# Swapping residues in a nanobody against a bacterial dehydratase

The target was 3-hydroxyacyl-ACP dehydratase from Arcobacteraceae, possibly a single domain of it, and the binder was a 124-residue nanobody. All structures and binding effects here were computed, and only experiments could confirm them.

Target sequence: MNLPHQAPIRFAKEIIDKGENFFIIKCSFPYIPTLPMISEAAAQSSAAFAQDNKEPIIGFLVSLKNIEKISEFTKEDYQIIISKSFNFGNMTEYKFEVSDEYTIYAKGELTIAFKTN

Starting nanobody: DVQLVESGGGLVQPGGSLRLSCAYSGSILSVFLTDWYRQAPGKERELVAGISSDGTNYADSTNYADSVKGRFTISRDSAKNTVYLQMNSLKPEDTAVYYCNAVILGRSPWRQYWGQGTQVTVSS

Numbering runs sequentially along each chain, without an antibody scheme.

The nanobody sat across the target's strands and neighbouring loops. In CDR1, Phe32 lay against target Ile81, Ile82, Ser83, Lys95, Phe96 and Glu97, while Ser30 hydrogen-bonded to that glutamate. Binder Leu33, Val103 and Gln112 gathered around target Phe22. Asp54 in CDR2 formed a salt bridge with target Lys95, and Trp110 in CDR3 covered target Ile24 and Ile81. Each step modified the template, meaning the best design up to that point.

## Step 1: Position 112

Think of glutamine 112 to tyrosine as a predicted downgrade to binding. The glutamine had hydrogen-bonded to target Asp17 and the backbone of Lys18 while resting on Phe22. A bulky phenol probably could not reproduce the amide's bonds, though the variant could not be placed reliably enough to tell. The swap was dropped.

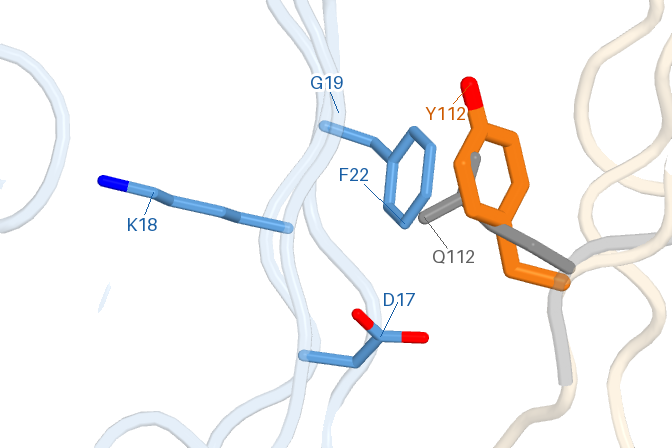
Glutamine 112 (gray, old) to tyrosine (orange, new), overlaid on the earlier pose, with target Asp17, Lys18, Gly19 and Phe22 in blue. The close-ups each come from a single predicted structure, whose polar contacts are dashed; some don't hold up in repeat predictions, and the text doesn't count them.

## Step 2: Position 108

The serine 108 to glycine variant, set against the template, was a stronger predicted binder. This CDR3 serine had only grazed target Glu101, and the glycine grazed Glu101 and Tyr102, so the contacts did not explain the gain. Gly108 entered the template.

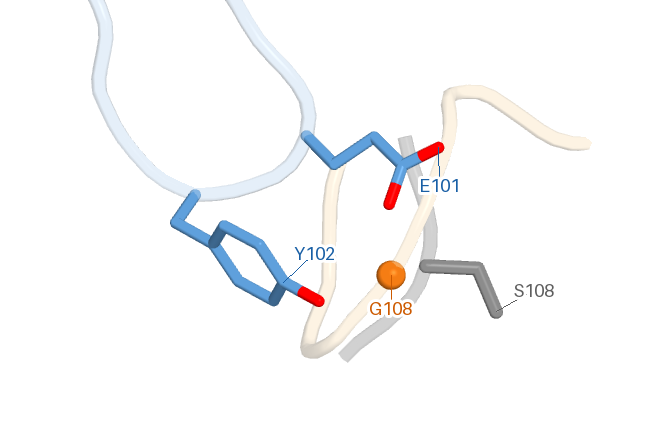
Serine 108 to glycine, beside target Glu101 and Tyr102.

## Step 3: Position 32

For phenylalanine 32 to tyrosine, the direction of predicted binding was downward. The original ring had covered the target strands around Ile81 and Phe96. An added hydroxyl may have been hard to accommodate there, but no dependable pose emerged to confirm this. Binder Phe32 stayed.

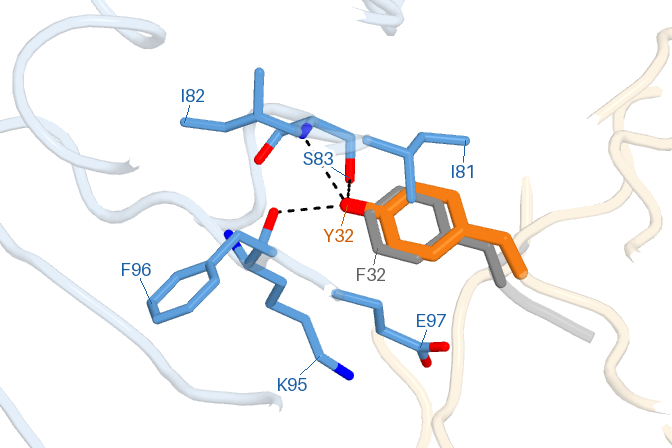
Phenylalanine 32 to tyrosine, with target Ile81, Ile82, Ser83, Lys95, Phe96 and Glu97.

## Step 4: Positions 106 and 110

In comparison to the template, the binder carrying glycine 106 to aspartate and tryptophan 110 to arginine showed a gain in predicted affinity. Position 106 only brushed target Glu101 either way. The tryptophan had lain against target Ile24, Ile81 and Glu97 and hydrogen-bonded to Ser99, whereas the arginine found no lasting partner in this model.

Elsewhere, binder Ser61 and Gln112 gained hydrogen bonds to target Lys95 and Asp17, respectively, while binder Tyr37 lost one to target Glu20. Neither swap's own contacts explained the improvement. Both were carried forward.

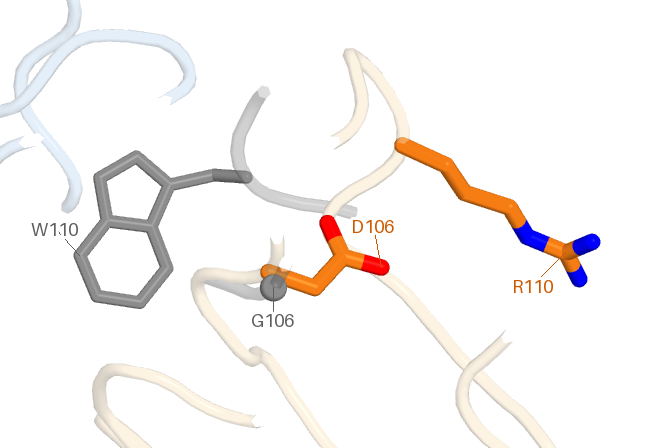
Tryptophan 110 to arginine and glycine 106 to aspartate, with the old binder overlaid on the new pose.

## Step 5: Positions 30, 54 and 56

Following serine 30 to histidine, aspartate 54 to lysine and threonine 56 to histidine, the nanobody was predicted to bind more weakly. Its His30 kept the hydrogen bond to target Glu97. Its Lys54 replaced a like-charge encounter with target Glu109 by salt bridges to Glu93 and Glu109. Its His56, however, lost the threonine's packing against target Asn66 and Glu68. Better charge pairing was evidently not enough, and all three were discarded.

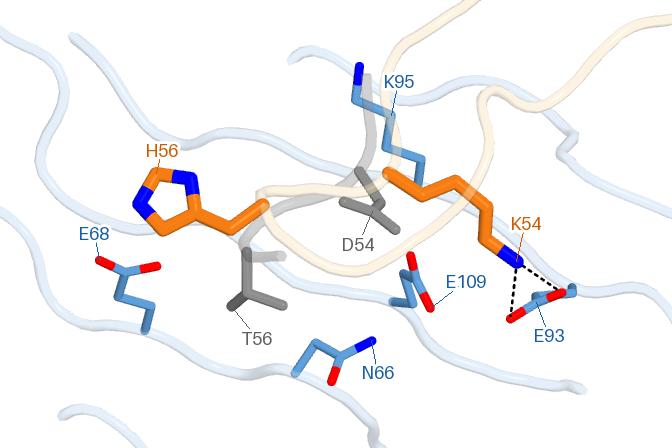
Aspartate 54 to lysine and threonine 56 to histidine, with target Asn66, Glu68, Glu93, Lys95 and Glu109.

## Step 6: Position 29

Leucine 29 to asparagine counted as an upgrade to modelled binding. The leucine had skimmed target Tyr102 and Ile104, and the asparagine held no stable contact. The nanobody shifted, bringing its Ser52 against target Lys95 and its Asp54 into a salt bridge with that lysine, while its Ser30 lost the bond to target Glu97. The benefit may have come from this repositioning. Asn29 joined the template.

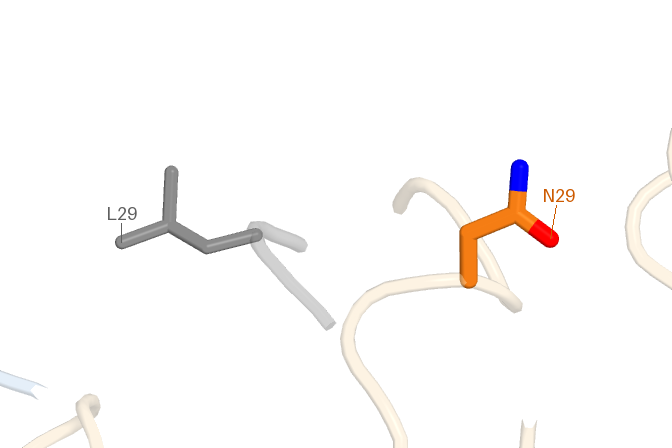
Leucine 29 to asparagine, with the old binder overlaid on the new pose.

## Step 7: Positions 58, 101 and 103

The variant with tyrosine 58 to leucine, asparagine 101 to methionine and valine 103 to proline, set against the template, was a stronger binder by prediction. In CDR2, Leu58 packed against target Asn66, whereas the tyrosine had scarcely reached Ser85. In CDR3, Met101 turned a glancing contact with target Phe22 into packing, plausibly because a flexible nonpolar chain suits an aromatic ring. Binder Pro103 retained the valine's contacts with target Phe22 and Ile81.

The pose moved again: binder Asn29 bonded to the backbone of target Tyr102, and binder Ser30 regained target Glu97. All three swaps were kept, with no way to divide the credit.

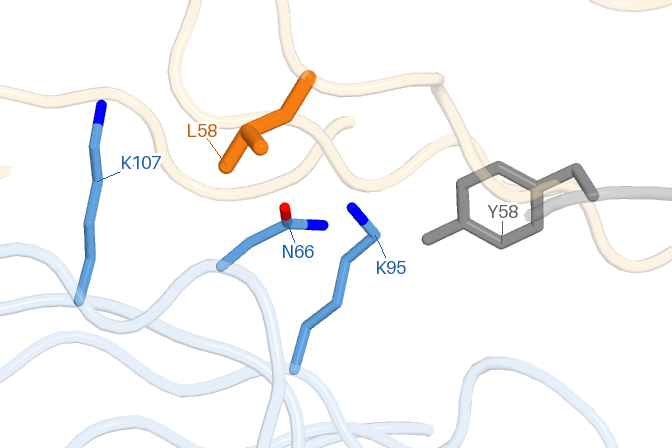
Tyrosine 58 to leucine, the old binder overlaid on the new pose, with target Asn66, Lys95 and Lys107.

## Step 8: Positions 33 and 107

For leucine 33 to phenylalanine with arginine 107 to glycine, computed binding went downward. The larger residue 33 reached target Asn21 as well as Phe22, while position 107 remained marginal. Neighbouring binder Phe32 lost target Ser83, which could reflect crowding by the new ring. Neither swap was kept.

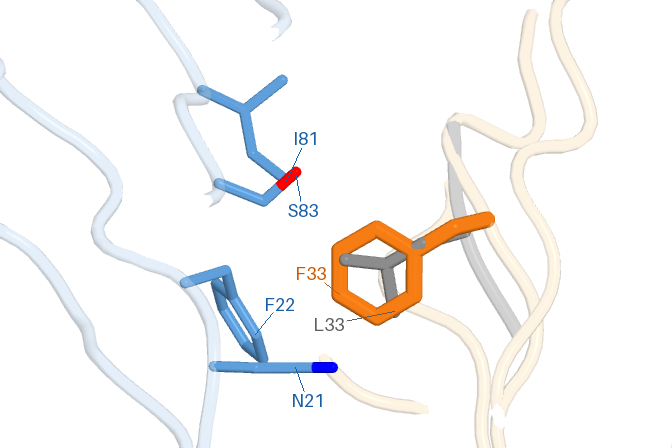
Leucine 33 to phenylalanine, with target Asn21, Phe22, Ile81 and Ser83.

## Step 9: Position 32

In comparison to the template, the binder carrying phenylalanine 32 to methionine showed a large loss of predicted affinity. Methionine still met target Ile81, Lys95, Phe96 and Glu97 but missed Ile82 and Ser83. Together with the tyrosine result, this suggested that the patch preferred a broad, flat ring without a polar tip. The phenylalanine was retained.

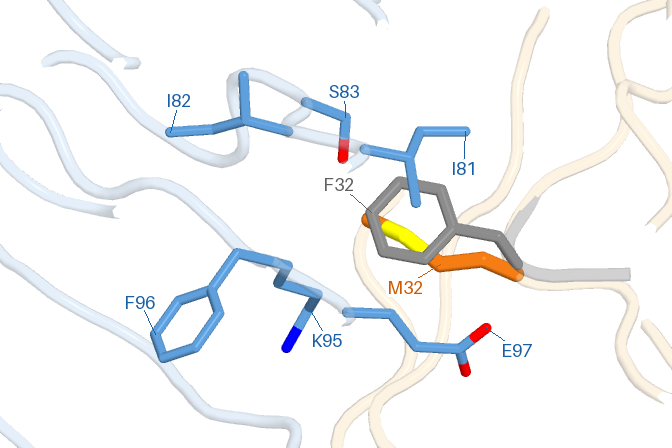
Phenylalanine 32 to methionine, with target Ile81, Ile82, Ser83, Lys95, Phe96 and Glu97.

## Step 10: Positions 33, 101 and 105

Following leucine 33 to isoleucine, methionine 101 to isoleucine and leucine 105 to serine, the nanobody was expected to bind far more weakly. Its Ile33 still met target Phe22, but its shorter, branched Ile101 did not. Binder Ser105 added a hydrogen bond to the backbone of target Glu101. The pose changed, and binder Asn29 and Ser30 lost their hydrogen bonds. These losses probably outweighed the new contacts, and the template stood.

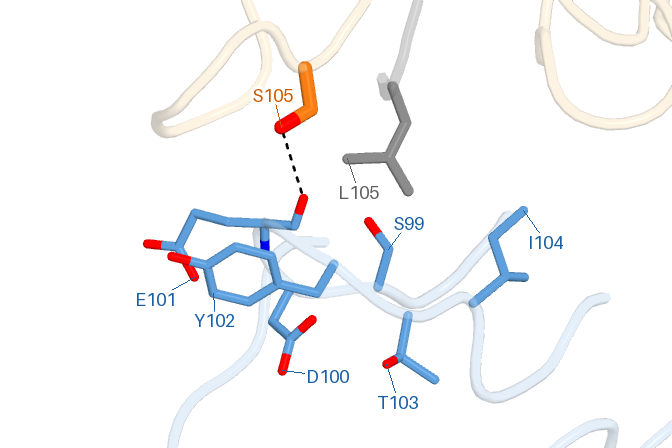
Leucine 105 to serine, beside the target stretch from Ser99 to Ile104.

## Step 11: Position 107

Think of arginine 107 to threonine as a downgrade to computed binding. The arginine had hardly engaged target Glu101 and Tyr102, while the threonine made a backbone-to-backbone bond with Glu101. However, binder Asn29, Ser30 and Leu58 lost contacts with target Tyr102, Ile104 and Asn66, respectively. A local gain in CDR3 seemed to cost more in the other loops, and the swap was dropped.

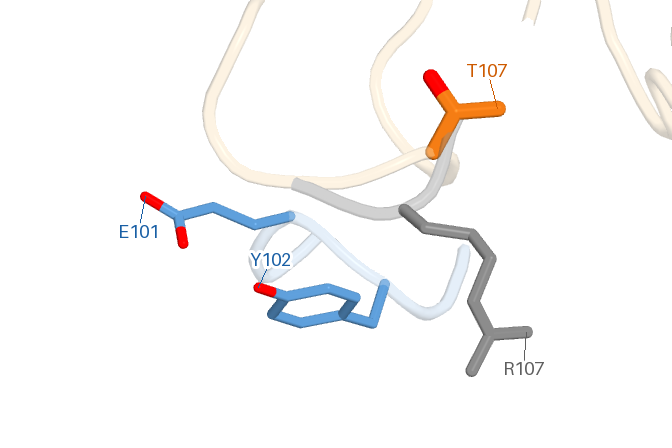
Arginine 107 to threonine, beside target Glu101 and Tyr102.

## Step 12: Position 108

The glycine 108 to serine variant, set against the template, was predicted to be a roughly equivalent binder. Both residues bonded to target Glu101 backbone to backbone, and contacts elsewhere were both gained and lost. Glycine's earlier advantage apparently depended on the surrounding design. The template kept Gly108.

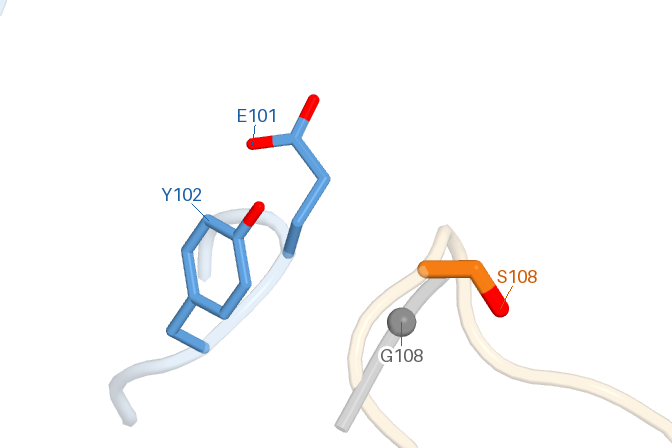
Glycine 108 to serine, beside target Glu101 and Tyr102.

## Step 13: Positions 33, 109 and 112

For leucine 33 to valine, proline 109 to serine and glutamine 112 to methionine, the direction of predicted binding was steeply downward. The valine still touched target Phe22, but the serine gave up the proline's packing against target Glu101. The methionine lay against target Asp17, Lys18 and Phe22 without the amide's hydrogen bonds. That loss was a likely contributor, though it was not isolated. All three were rejected.

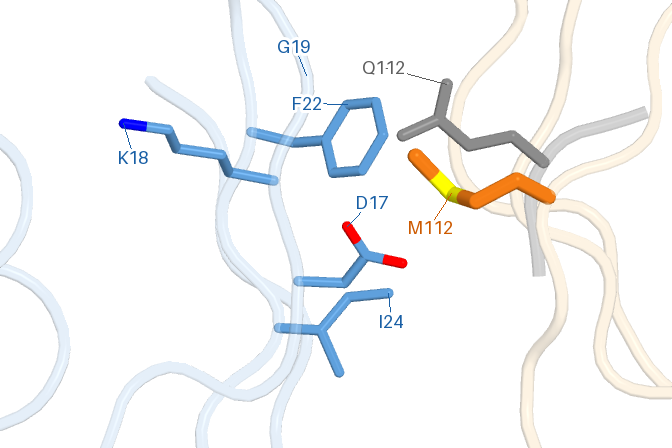
Glutamine 112 to methionine, with target Asp17, Lys18, Gly19, Phe22 and Ile24.

## Step 14: Positions 33 and 103

In comparison to the template, the binder carrying leucine 33 to phenylalanine and proline 103 to alanine showed a large loss of modelled affinity. Both original residues had pressed against target Phe22, and the proline also against Ile81. Enlarging one while shrinking the other may have spoiled that fit, but the variant's placement was too uncertain to interpret. The template was unchanged.

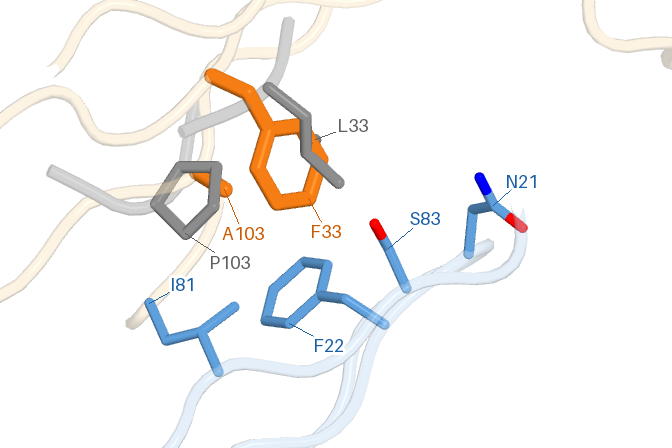
Leucine 33 to phenylalanine and proline 103 to alanine, with target Asn21, Phe22, Ile81 and Ser83.

## Step 15: Positions 52, 107 and 112

Following serine 52 to glutamate, arginine 107 to histidine and glutamine 112 to glutamate, the nanobody was predicted to bind much more weakly. Its Glu52 made only a faint contact, and its Glu112 lost the hold on target Asp17, Lys18 and Phe22. A carboxylate cannot donate the amide's hydrogen bonds and may have been repelled by Asp17. In the altered pose, binder His107 bonded to target Ser85 and Glu93, while binder Asn29 and Ser30 lost their partners. None was carried forward.

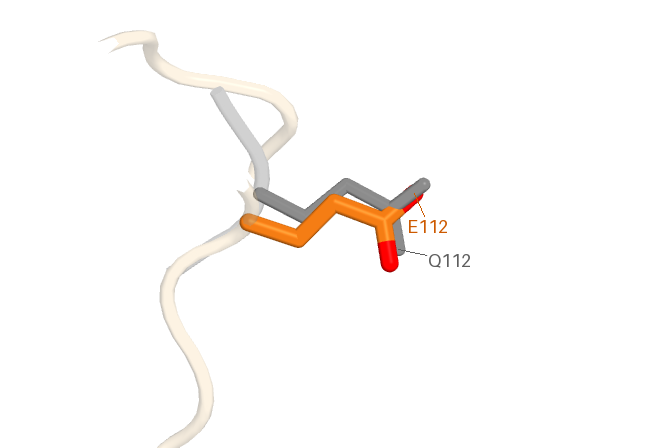
Glutamine 112 to glutamate, with the old binder overlaid on the new pose.

## Step 16: Position 108

Glycine 108 to alanine amounted to a predicted downgrade to binding. The backbone bond to target Glu101 disappeared, the nanobody moved, and its Asn29, Ser30 and Leu58 lost contacts. Since serine had been tolerated, side-chain size alone could not explain this. Glycine stayed.

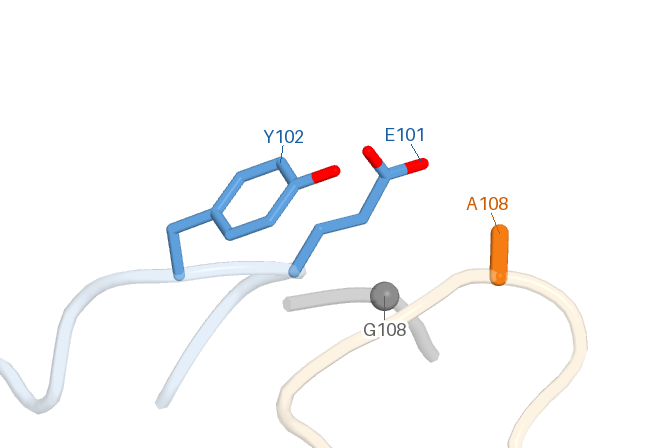
Glycine 108 to alanine, beside target Glu101 and Tyr102.

## Step 17: Position 105

The leucine 105 to tyrosine variant, set against the template, was a weaker predicted binder. The ring settled on target Ile104 in place of Glu101, while binder Asn29 and Leu58 let go of target Tyr102 and Asn66. The extra bulk may have disturbed the other loops, and the swap was discarded.

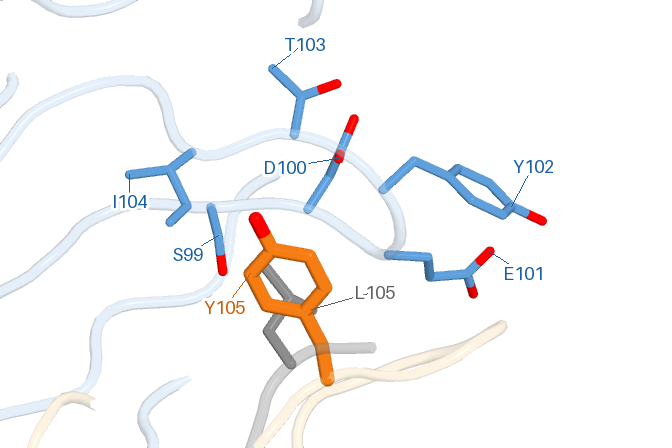
Leucine 105 to tyrosine, beside the target stretch from Ser99 to Ile104.

## The resulting design

The best design was the template from step 7. It carried leucine 29 to asparagine, tyrosine 58 to leucine, asparagine 101 to methionine, valine 103 to proline, glycine 106 to aspartate, serine 108 to glycine and tryptophan 110 to arginine. Its predicted binding was far better than at the start, and its interface was modelled with confidence. In this complex, binder Arg110 lay along target Ile24 and Ile81 and formed a salt bridge with Glu97.

Final nanobody: DVQLVESGGGLVQPGGSLRLSCAYSGSINSVFLTDWYRQAPGKERELVAGISSDGTNLADSTNYADSVKGRFTISRDSAKNTVYLQMNSLKPEDTAVYYCMAPILDRGPRRQYWGQGTQVTVSS

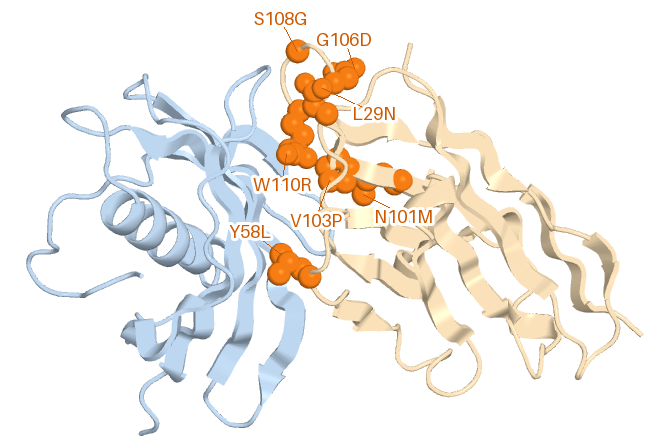
The whole final complex, with the target pale blue, the binder pale orange and side chains that differ from the start as orange spheres.

## What this target wants from a binder

The predictions favored phenylalanine at binder position 32, spread across the target's strands, and glutamine at 112, offering a neutral amide to target Asp17 and the Lys18 backbone. Around target Phe22, they favored the nonpolar binder group of Leu33, Met101 and Pro103, although these positions were only changed in combinations.

Support came from the binder's small polar Asn29 and Ser30, its Arg110 opposite target Glu97, and glycine or serine at 108 bonding through the backbone to target Glu101.

The predictions argued against tyrosine or methionine at binder position 32, tyrosine at 105 or 112, threonine at 107 and alanine at 108. Every combination replacing binder Leu33 or Gln112 also fared worse. They favored keeping all three loops seated together, since a new salt bridge or hydrogen bond often failed to compensate for contacts lost elsewhere.